The starting design was a 113-residue nanobody (VHH) modelled against a PilZ domain-containing protein from Halalkalibacter. All structures and binding effects described here are computed estimates and would need to be confirmed by experiment.

Target sequence: MLKRYNRNESFRYEFGQPIKCDIYYEQITDGDRKIKSNAQTGAVINMSPKGLQIHLSTDFLEQNRVKEIECQVKLSSEDILTLNGQIVWRKAYLNGYLYGVFLGDENMEQVIIQELKKYSKSLLNQ

Starting nanobody sequence: EVQLVESGGGVVQPGGSLRLSCVASRIIVSEYPMAWYRQTPGNQRDWLATIVDSGELQYADSVKGRFTVSRDNAKNTVYLQMNSLRPEDTALYYCRDFDYDYWGQGTLVTVSS

This is the structural model for those sequences.
Amino acid sequence: MLKRYNRNESFRYEFGQPIKCDIYYEQITDGDRKIKSNAQTGAVINMSPKGLQIHLSTDFLEQNRVKEIECQVKLSSEDILTLNGQIVWRKAYLNGYLYGVFLGDENMEQVIIQELKKYSKSLLNQ
Amino acid sequence: EVQLVESGGGVVQPGGSLRLSCVASRIIVSEYPMAWYRQTPGNQRDWLATIVDSGELQYADSVKGRFTVSRDNAKNTVYLQMNSLRPEDTALYYCRDFDYDYWGQGTLVTVSS
């Protein structure tokens, strides 16, 4: 069931089936260089212009003290939606962990809204 | 309709303390991750602290050791105790239920000598 909750803003979209995503974070090598991690496969449970809830099967992010992530996900197009956010909570959940990710970039909110509308419309045409 | 009302802001000297309150209606604060954020003009909102539904506490590095988040389930209220305040803590402070993408009006904290 689609839950929509917004007085003066866009909605939070609960996916009927979680959407596969790739999670990246910044690593610091022994030489103090910053590199992008390898992808960690996860699932997006819900999405709004201001936040993500994701599921990971391991506690990898906590074990590596990750504070910020990049989430790459395809909703209904061939284009990859790249979202950067801050982990603001974590909890154990069944066979893995749920993470709350705050998306602080107001410039991306309209992009997220349009992608969610496109996704929702694509489900009606199936 | 979910409502979150922030209060307790004011003007305080550096090194002072304030306690902010977030009174909720139509949700039970112990059932959701509840978080505090702040915003300065021209900047995006910064996350500060979260109390997870289990009661675990999580903090941004910038406030760890100075700020404490808590809740009183009987009053359906979340608190932010702010100690050792600095001028850079001057901001509009917001409470938020992460699972509902809702912002209130916030409460203003001004730290100045």
């Amino acid at each position: 069931m689609l839950k929509r909750y917004n007085r003066n803003e866009s909605f939070r979209y609960e996916f009927g089936q979680p959407i596969k995503c790739d999670i990246y974070y910044e690593q610091i090598t022994d030489g103090d260089r910053k590199i992008k991690s390898n992808a960690q496969t996860g699932a997006v449970i819900n999405m709004s212009p201001k936040g993500l809830q994701i599921h990971l099967s391991t506690d990898f992010l906590e074990q590596n003290r990750v504070k910020e992530i990049e989430c790459q996900v395809k909703l209904s197009s061939e284009d990859i939606l790249t979202l950067n956010g801050q982990i603001v909570w974590r909890k154990a959940y069944l066979n893995g962990y749920l993470y709350g990710v705050f998306l602080g970039d107001e410039n991306m909110e309209q992009v997220i809204i349009q992608e969610l509308k496109k996704y929702s419309k694509s489900l009606l045409n199936q | 309709e979910v409502q979150l009302v922030e209060s307790g802001g004011g003007v305080v000297q550096p090194g002072g303390s304030l306690r902010l309150s977030c009174v909720a209606s139509r949700i039970i604060v112990s059932e959701y991750p509840m978080a505090w954020y702040r915003q300065t003009p021209g900047n995006q909102r910064d996350w500060l602290a979260t109390i997870v539904d289990s009661g675990e506490l999580q903090y941004a590095d910038s406030v760890k050791g100075r700020f404490t988040v808590s809740r009183d389930n009987a009053k359906n209220t979340v608190y932010l105790q702010m100690n050792s305040l600095r001028p850079e803590d001057t901001a509009l402070y917001y409470c938020r239920d992460f699972d509902y993408d809702y912002w209130g009006q916030g409460t203003l904290v001004t730290v100045s000598s």

Residues are numbered sequentially along each chain, not by an antibody scheme. The nanobody lay against the target strand running from Q86 to K91. Binder W47, P33 and Q58 covered target V88 and W89, binder T50 hydrogen-bonded to the V88 backbone, and binder D53 formed a salt bridge with target K91. Framework residues Y37 and W103 met target F102.

In CDR3, F98 rested among target L52, V88, W89, G100 and V101. The backbones of binder F98 and D99 hydrogen-bonded to target R12, which also lay near the like-charged binder R96, while binder D101 hydrogen-bonded to target S48. Each design below was made from, and compared with, the best one up to that point, called the working design.

## Design 1: Q58Y

Binding-wise, the Q58Y variant was predicted to be improved. In CDR2, the glutamine had contacted only target W89. The tyrosine spread across target V88, W89 and R90 and hydrogen-bonded to the R90 backbone, so a broad ring probably covered this strand better than a flexible amide. Nearby, binder V52 moved from target K91 to W89, while binder Q44 lost contact with target G104. Q58Y was carried forward.

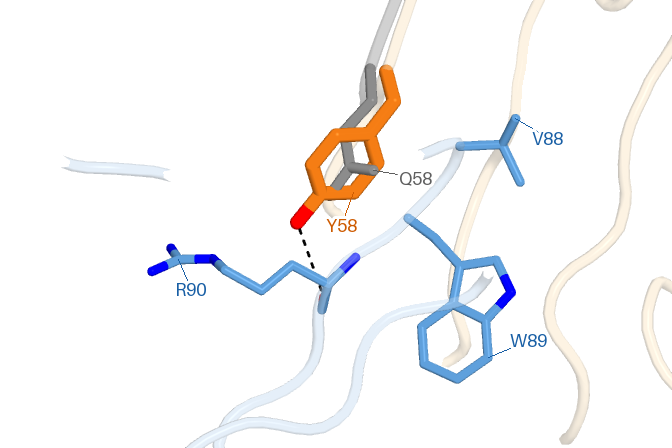
Q58Y beside target V88, W89 and R90, with the old side chain in gray, the new one in orange and target residues in blue. In every panel, a dashed line is a polar contact in that particular model; some don't hold up in repeat predictions, and the text doesn't count them.

## Design 2: D99N

Put simply, D99N was predicted to make the binder stick much less tightly. The CDR3 aspartate had hydrogen-bonded to target R12 through its backbone, and the variant could not be placed reliably on the target. Asparagine keeps the shape of aspartate but lacks its charge, which suggested that a negative charge near R12 was useful even without a direct salt bridge. D99 was retained.

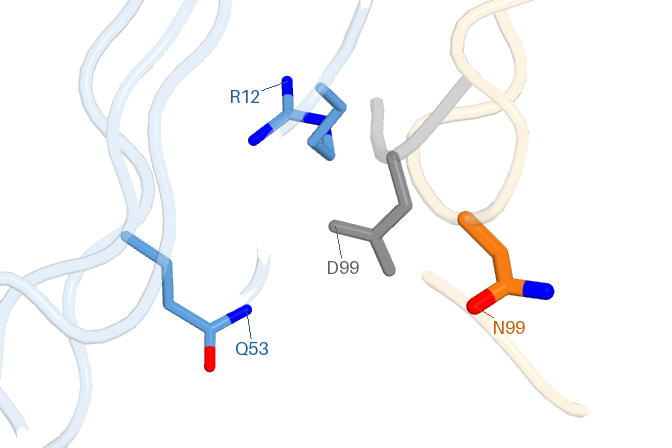
D99N, superposed on the working design's pose, with target R12 and Q53.

## Design 3: D53E

With D53E, predicted affinity for the target was essentially maintained. Both aspartate and glutamate at this CDR2 position formed the salt bridge with target K91, whose long, flexible side chain could presumably accommodate either reach. The working design stayed as it was.

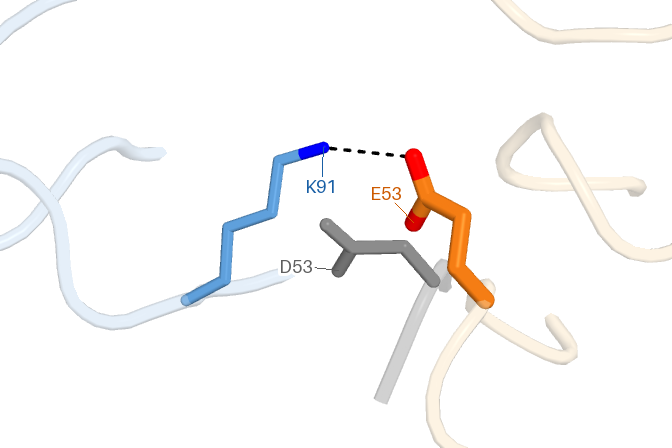
D53E with target K91.

## Design 4: P33A+D53E+Y102H

Owing to P33A+D53E+Y102H, the modelled complex weakened greatly. Binder P33 in CDR1 had rested on target W89, and binder Y102 in CDR3 on target R7, but no dependable binding mode emerged for the variant. Since D53E alone had been neutral, suspicion fell on the other mutations, each of which reduced the surface offered to a large target side chain. Their effects could not be separated, and none of the changes was kept.

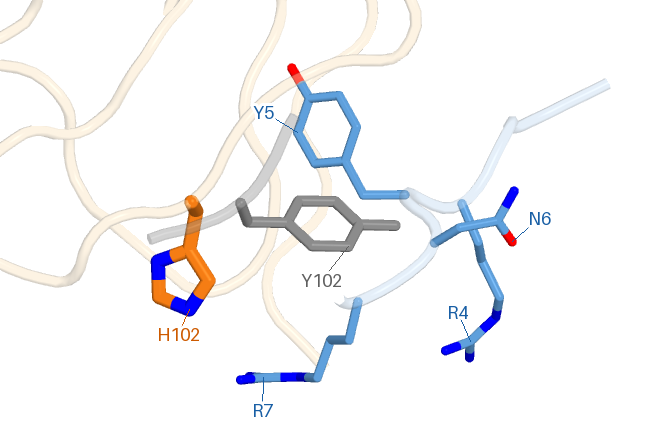
Y102H, superposed on the working design's pose, with target R4, Y5, N6 and R7.

## Design 5: D99N+Y100G

Once D99N+Y100G was introduced, the predicted interaction weakened. The binder shifted, although N99 kept the backbone hydrogen bond to target R12 and also lay against that residue. Binder position 100 only grazed R12, whether as tyrosine or glycine. The loss was consistent with removal of the charge at position 99, but the contacts did not explain why it was milder than with D99N alone. The pair was discarded.

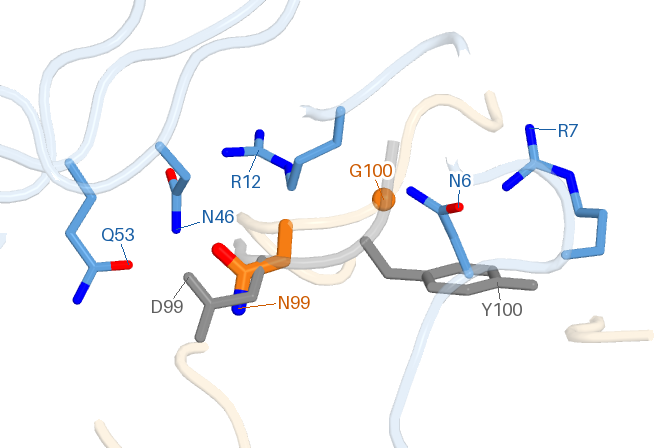
D99N+Y100G with target N6, R7, R12, N46 and Q53.

## Design 6: F98I

In terms of predicted binding, F98I made the nanobody far inferior to the working design. The phenylalanine had filled a largely nonpolar patch formed by target L52, V88, W89, G100 and V101, whereas the isoleucine variant found no convincing position on the target. Hydrophobicity alone was apparently insufficient, perhaps because a shorter, branched side chain could not reproduce the reach and flat face of the ring. F98 was retained.

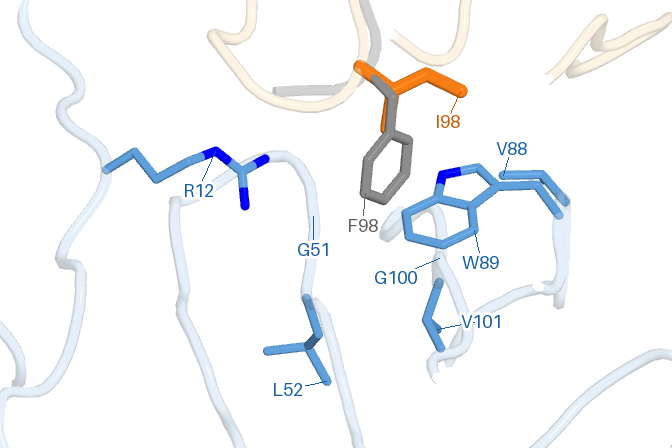
F98I, superposed on the working design's pose, with target R12, L52, V88, W89, G100 and V101.

## Design 7: P33A+D99L

The P33A+D99L variant was predicted to be severely impaired in binding. Its placement was too uncertain to show what became of the contacts of binder P33 with target W89 and binder D99 with target R12. Leucine removed the charge at position 99, and alanine removed a rigid ring beside the tryptophan. Either could have been responsible, and neither was adopted.

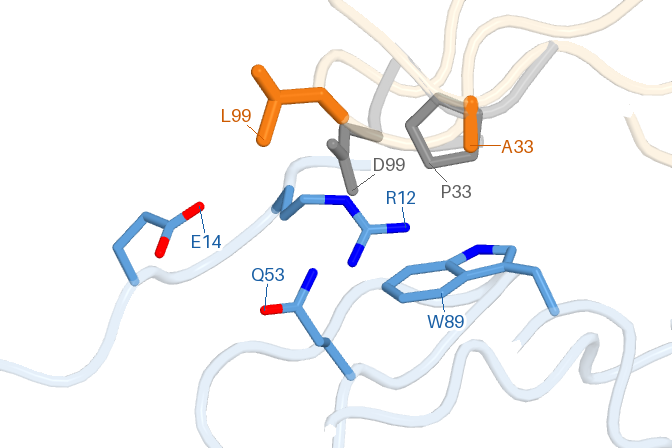
P33A+D99L, superposed on the working design's pose, with target R12, E14, Q53 and W89.

## Design 8: D53E+Y58F+Y102W

D53E+Y58F+Y102W was predicted to make the binder stick more tightly. The pose shifted, with binder E53 preserving the salt bridge to target K91. Binder F58 stayed against target W89 and R90 but gave up the V88 contact and the hydrogen bond to the R90 backbone. Binder W102 brushed target S10, where the tyrosine had leaned on R7.

These contacts did not account for the gain, and no single mutation could be credited, although the hydroxyl at position 58 was evidently dispensable in this combination. The triple mutant became the working design.

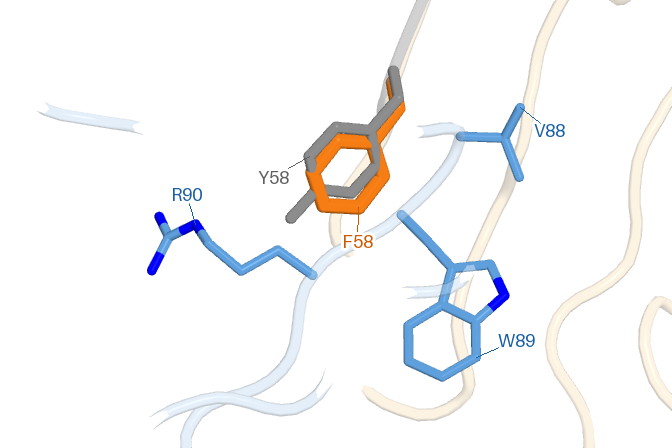
Y58F with target V88, W89 and R90.

## Design 9: Y32N+R96E

With Y32N+R96E, computed affinity improved. Binder R96 in CDR3 had lain against target K50 and close to target R12, both positively charged like itself. E96 made no persistent target contact, nor did either residue at CDR1 position 32. The binder shifted, adding closer contact between its D101 and target S48, while its Q44 and F98 lost contact with target E106 and V101, respectively.

Relief of charge repulsion was a plausible explanation, but R96E was not tested apart from Y32N. Both were carried forward.

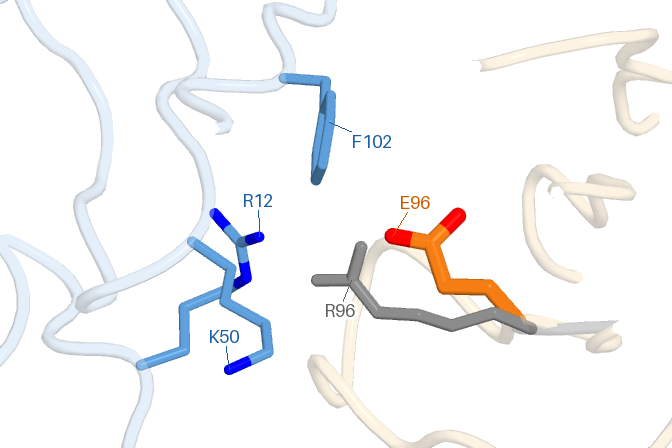
R96E with target R12, K50 and F102.

## Design 10: I27Y+F98S

With I27Y+F98S, the complex was predicted to weaken sharply. CDR1 position 27 had no lasting target contact before or after. Binder S98 kept the backbone hydrogen bond to target R12 and still touched W89, but lost the ring's contacts with target R12, V88 and G100. Elsewhere, binder D99 gained a hydrogen bond to target Q53, and binder R45 approached the like-charged target K50. Loss of the ring was the likelier cause, in agreement with F98I, and the design was set aside.

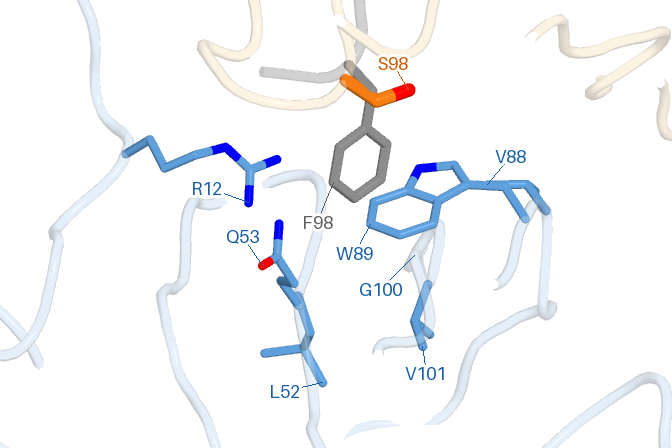
F98S with target R12, L52, Q53, V88, W89, G100 and V101.

## Design 11: D99Y

Once D99Y was introduced, the modelled interaction weakened. In a shifted pose, the tyrosine kept the backbone hydrogen bond to target R12, lay against R12 and E14, and hydrogen-bonded to target K3 and E14. A richer set of contacts thus did not bring better predicted binding, possibly because it could not compensate for the missing negative charge. D99 was retained.

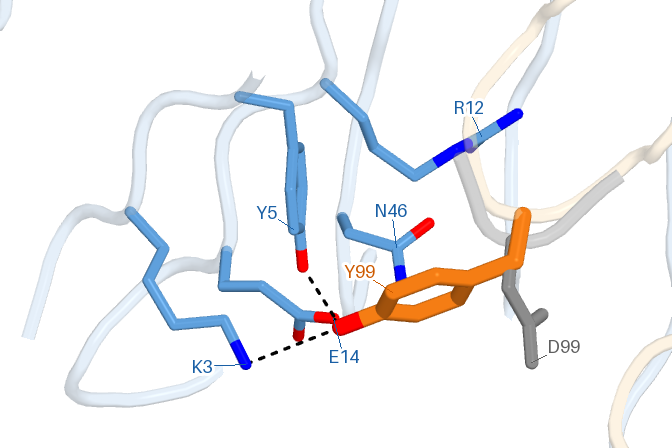
D99Y with target K3, Y5, R12, E14 and N46.

## Design 12: F98L+Y100S+D101Q

For binding the target, F98L+Y100S+D101Q was predicted to leave the nanobody well below the working design. No reliable complex was obtained. The mutations removed the F98 ring from target V88 and W89, shortened a residue that had only skimmed target R7, and neutralized the aspartate bonded to target S48. Earlier results pointed toward position 98, but the other changes may have contributed. None was kept.

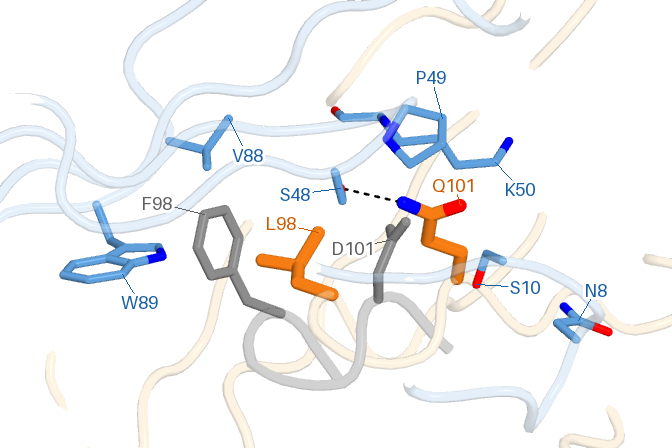
F98L+D101Q with target N8, S10, S48, P49, K50, V88 and W89.

## Design 13: F58Y+D99S+W102Y

Binding-wise, the F58Y+D99S+W102Y variant was computed to be impaired. Binder Y58 stayed on target W89 but exchanged close contact with R90 for a hydrogen bond to its backbone. Binder S99 lost the backbone hydrogen bond to target R12, and Y102 met target E9, whereas W102 had settled against R7 in the working design. Binder R45 also came near target K50. The loosened hold on R12 was one possible cause among several, and the working design was unchanged.

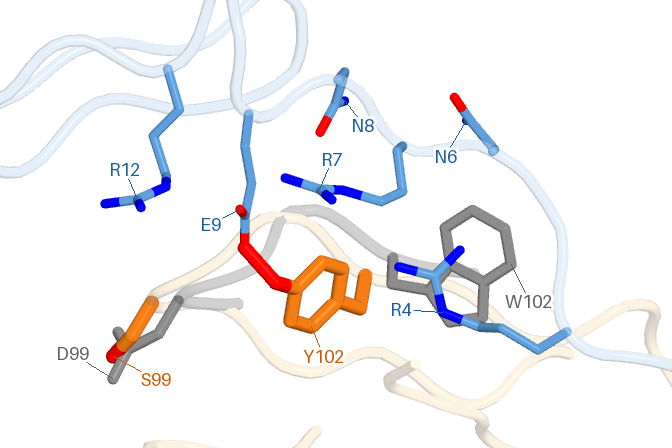
D99S+W102Y with target R4, N6, R7, N8, E9 and R12.

## Design 14: F58Y+D99N

F58Y+D99N was predicted to make the binder stick less tightly. Binder Y58 again bonded to the backbone of target R90, while N99 lost its hydrogen bond to target R12 and only grazed R12 and Q53. Binder R45 again approached target K50. The result fitted the earlier losses on replacing D99, although a contribution from F58Y could not be excluded. The pair was not adopted.

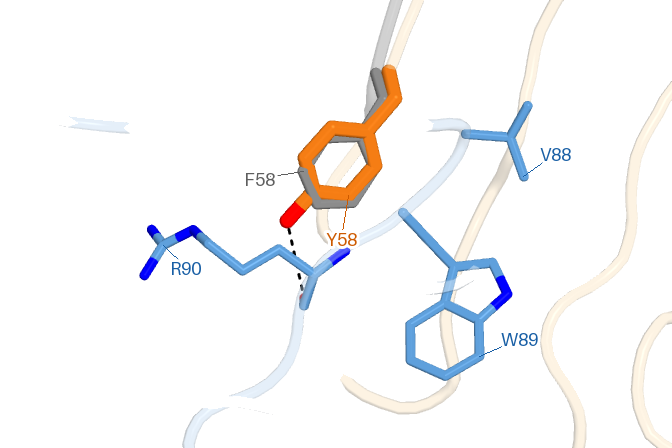
F58Y with target V88, W89 and R90.

## Design 15: D101R

With D101R, predicted affinity worsened greatly. The CDR3 aspartate had hydrogen-bonded to target S48, whereas the arginine lost that bond and lay against target K50. Binder F98 gained contact with target V101 but lost both its hydrogen bond and its packing with R12, and binder W103 left K50. A bulky positive residue probably suited this already basic region poorly and disturbed the neighboring loop contacts. D101 was retained.

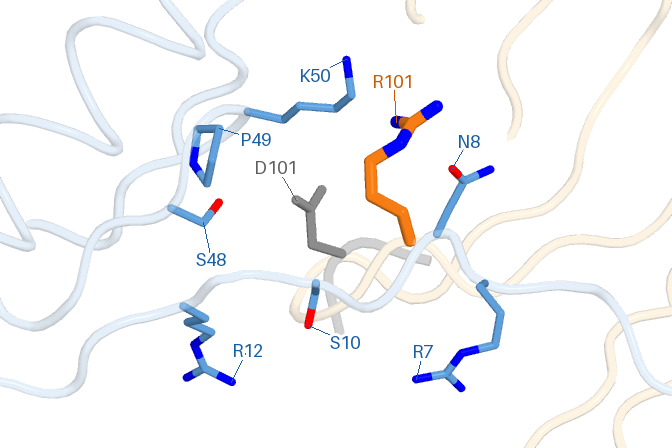
D101R with target R7, S10, R12, S48, P49 and K50.

## Design 16: E53D+F58Y+W102Y

Owing to E53D+F58Y+W102Y, the computed complex weakened. Binder D53 kept the salt bridge with target K91, and Y58 traded packing against target R90 for the backbone hydrogen bond. Binder Y102 made only glancing contact with target S10 in place of the tryptophan's contact with R7, and binder F98 no longer lay against target R12. This reversal of design 8 supported the value of E53, F58 and W102 as a set, without distinguishing among them. They were retained.

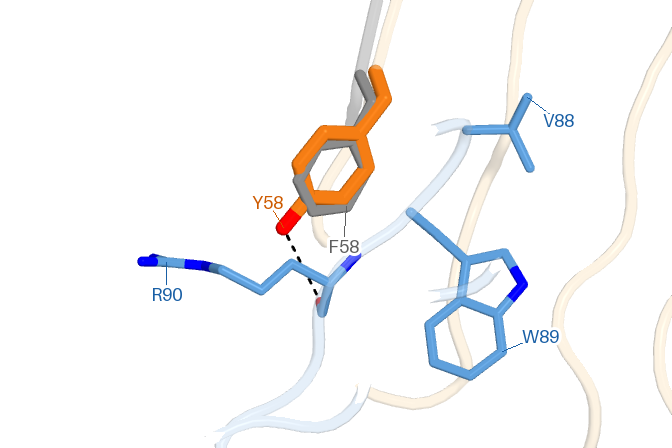
F58Y with target V88, W89 and R90.

## Design 17: P33A+V52W

Once P33A+V52W was introduced, the predicted interaction weakened severely. Binder P33 and V52 had both rested on target W89, and the variant could not be positioned with any certainty. Tryptophan may have crowded this site, or alanine may have removed support for it. Every design containing P33A fared very poorly, but that mutation was never examined alone. Neither change was kept.

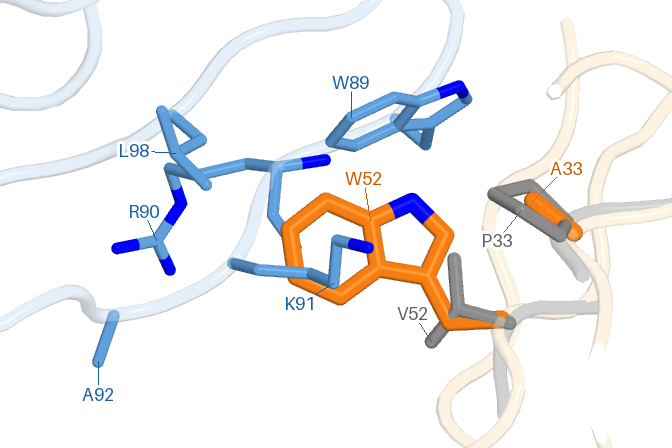
P33A+V52W, superposed on the working design's pose, with target W89, R90, K91, A92 and L98.

## The final design and the target's preferences

The best design overall was design 9, which differed from the start by Y32N+D53E+Q58F+R96E+Y102W. It was predicted to bind far better than the starting nanobody, with a confidently modelled interface.

Final nanobody sequence: EVQLVESGGGVVQPGGSLRLSCVASRIIVSENPMAWYRQTPGNQRDWLATIVESGELFYADSVKGRFTVSRDNAKNTVYLQMNSLRPEDTALYYCEDFDYDWWGQGTLVTVSS

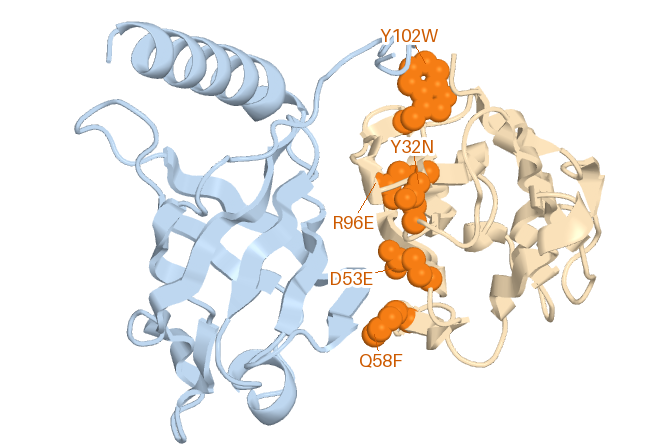
The final complex, with the target in pale blue, the binder in pale orange and side chains that differ from the start as orange spheres.

The predictions favored aromatic and nonpolar cover for the target strand around V88 and W89. Binder F98 appeared central, since every design with isoleucine, leucine or serine there fared far worse. An aromatic ring was also preferred at binder position 58, with phenylalanine doing best in the company of E53 and W102, the latter lying against target R7. Binder P33 and V52 were best left in place beside target W89. Framework residues Y37, W47, T50 and W103 supported the interface but were never varied.

Around this core, the predictions favored acidic binder residues facing the target's basic ones: D99 near R12, D101 at S48 beside K50, and either aspartate or glutamate at position 53 for K91. Replacing binder R96 with glutamate fitted the same pattern, although it was tested only with Y32N. The changes to avoid, according to these models, were removing the F98 ring, neutralizing D99 even in exchange for additional contacts, and placing a positive side chain at binder position 101.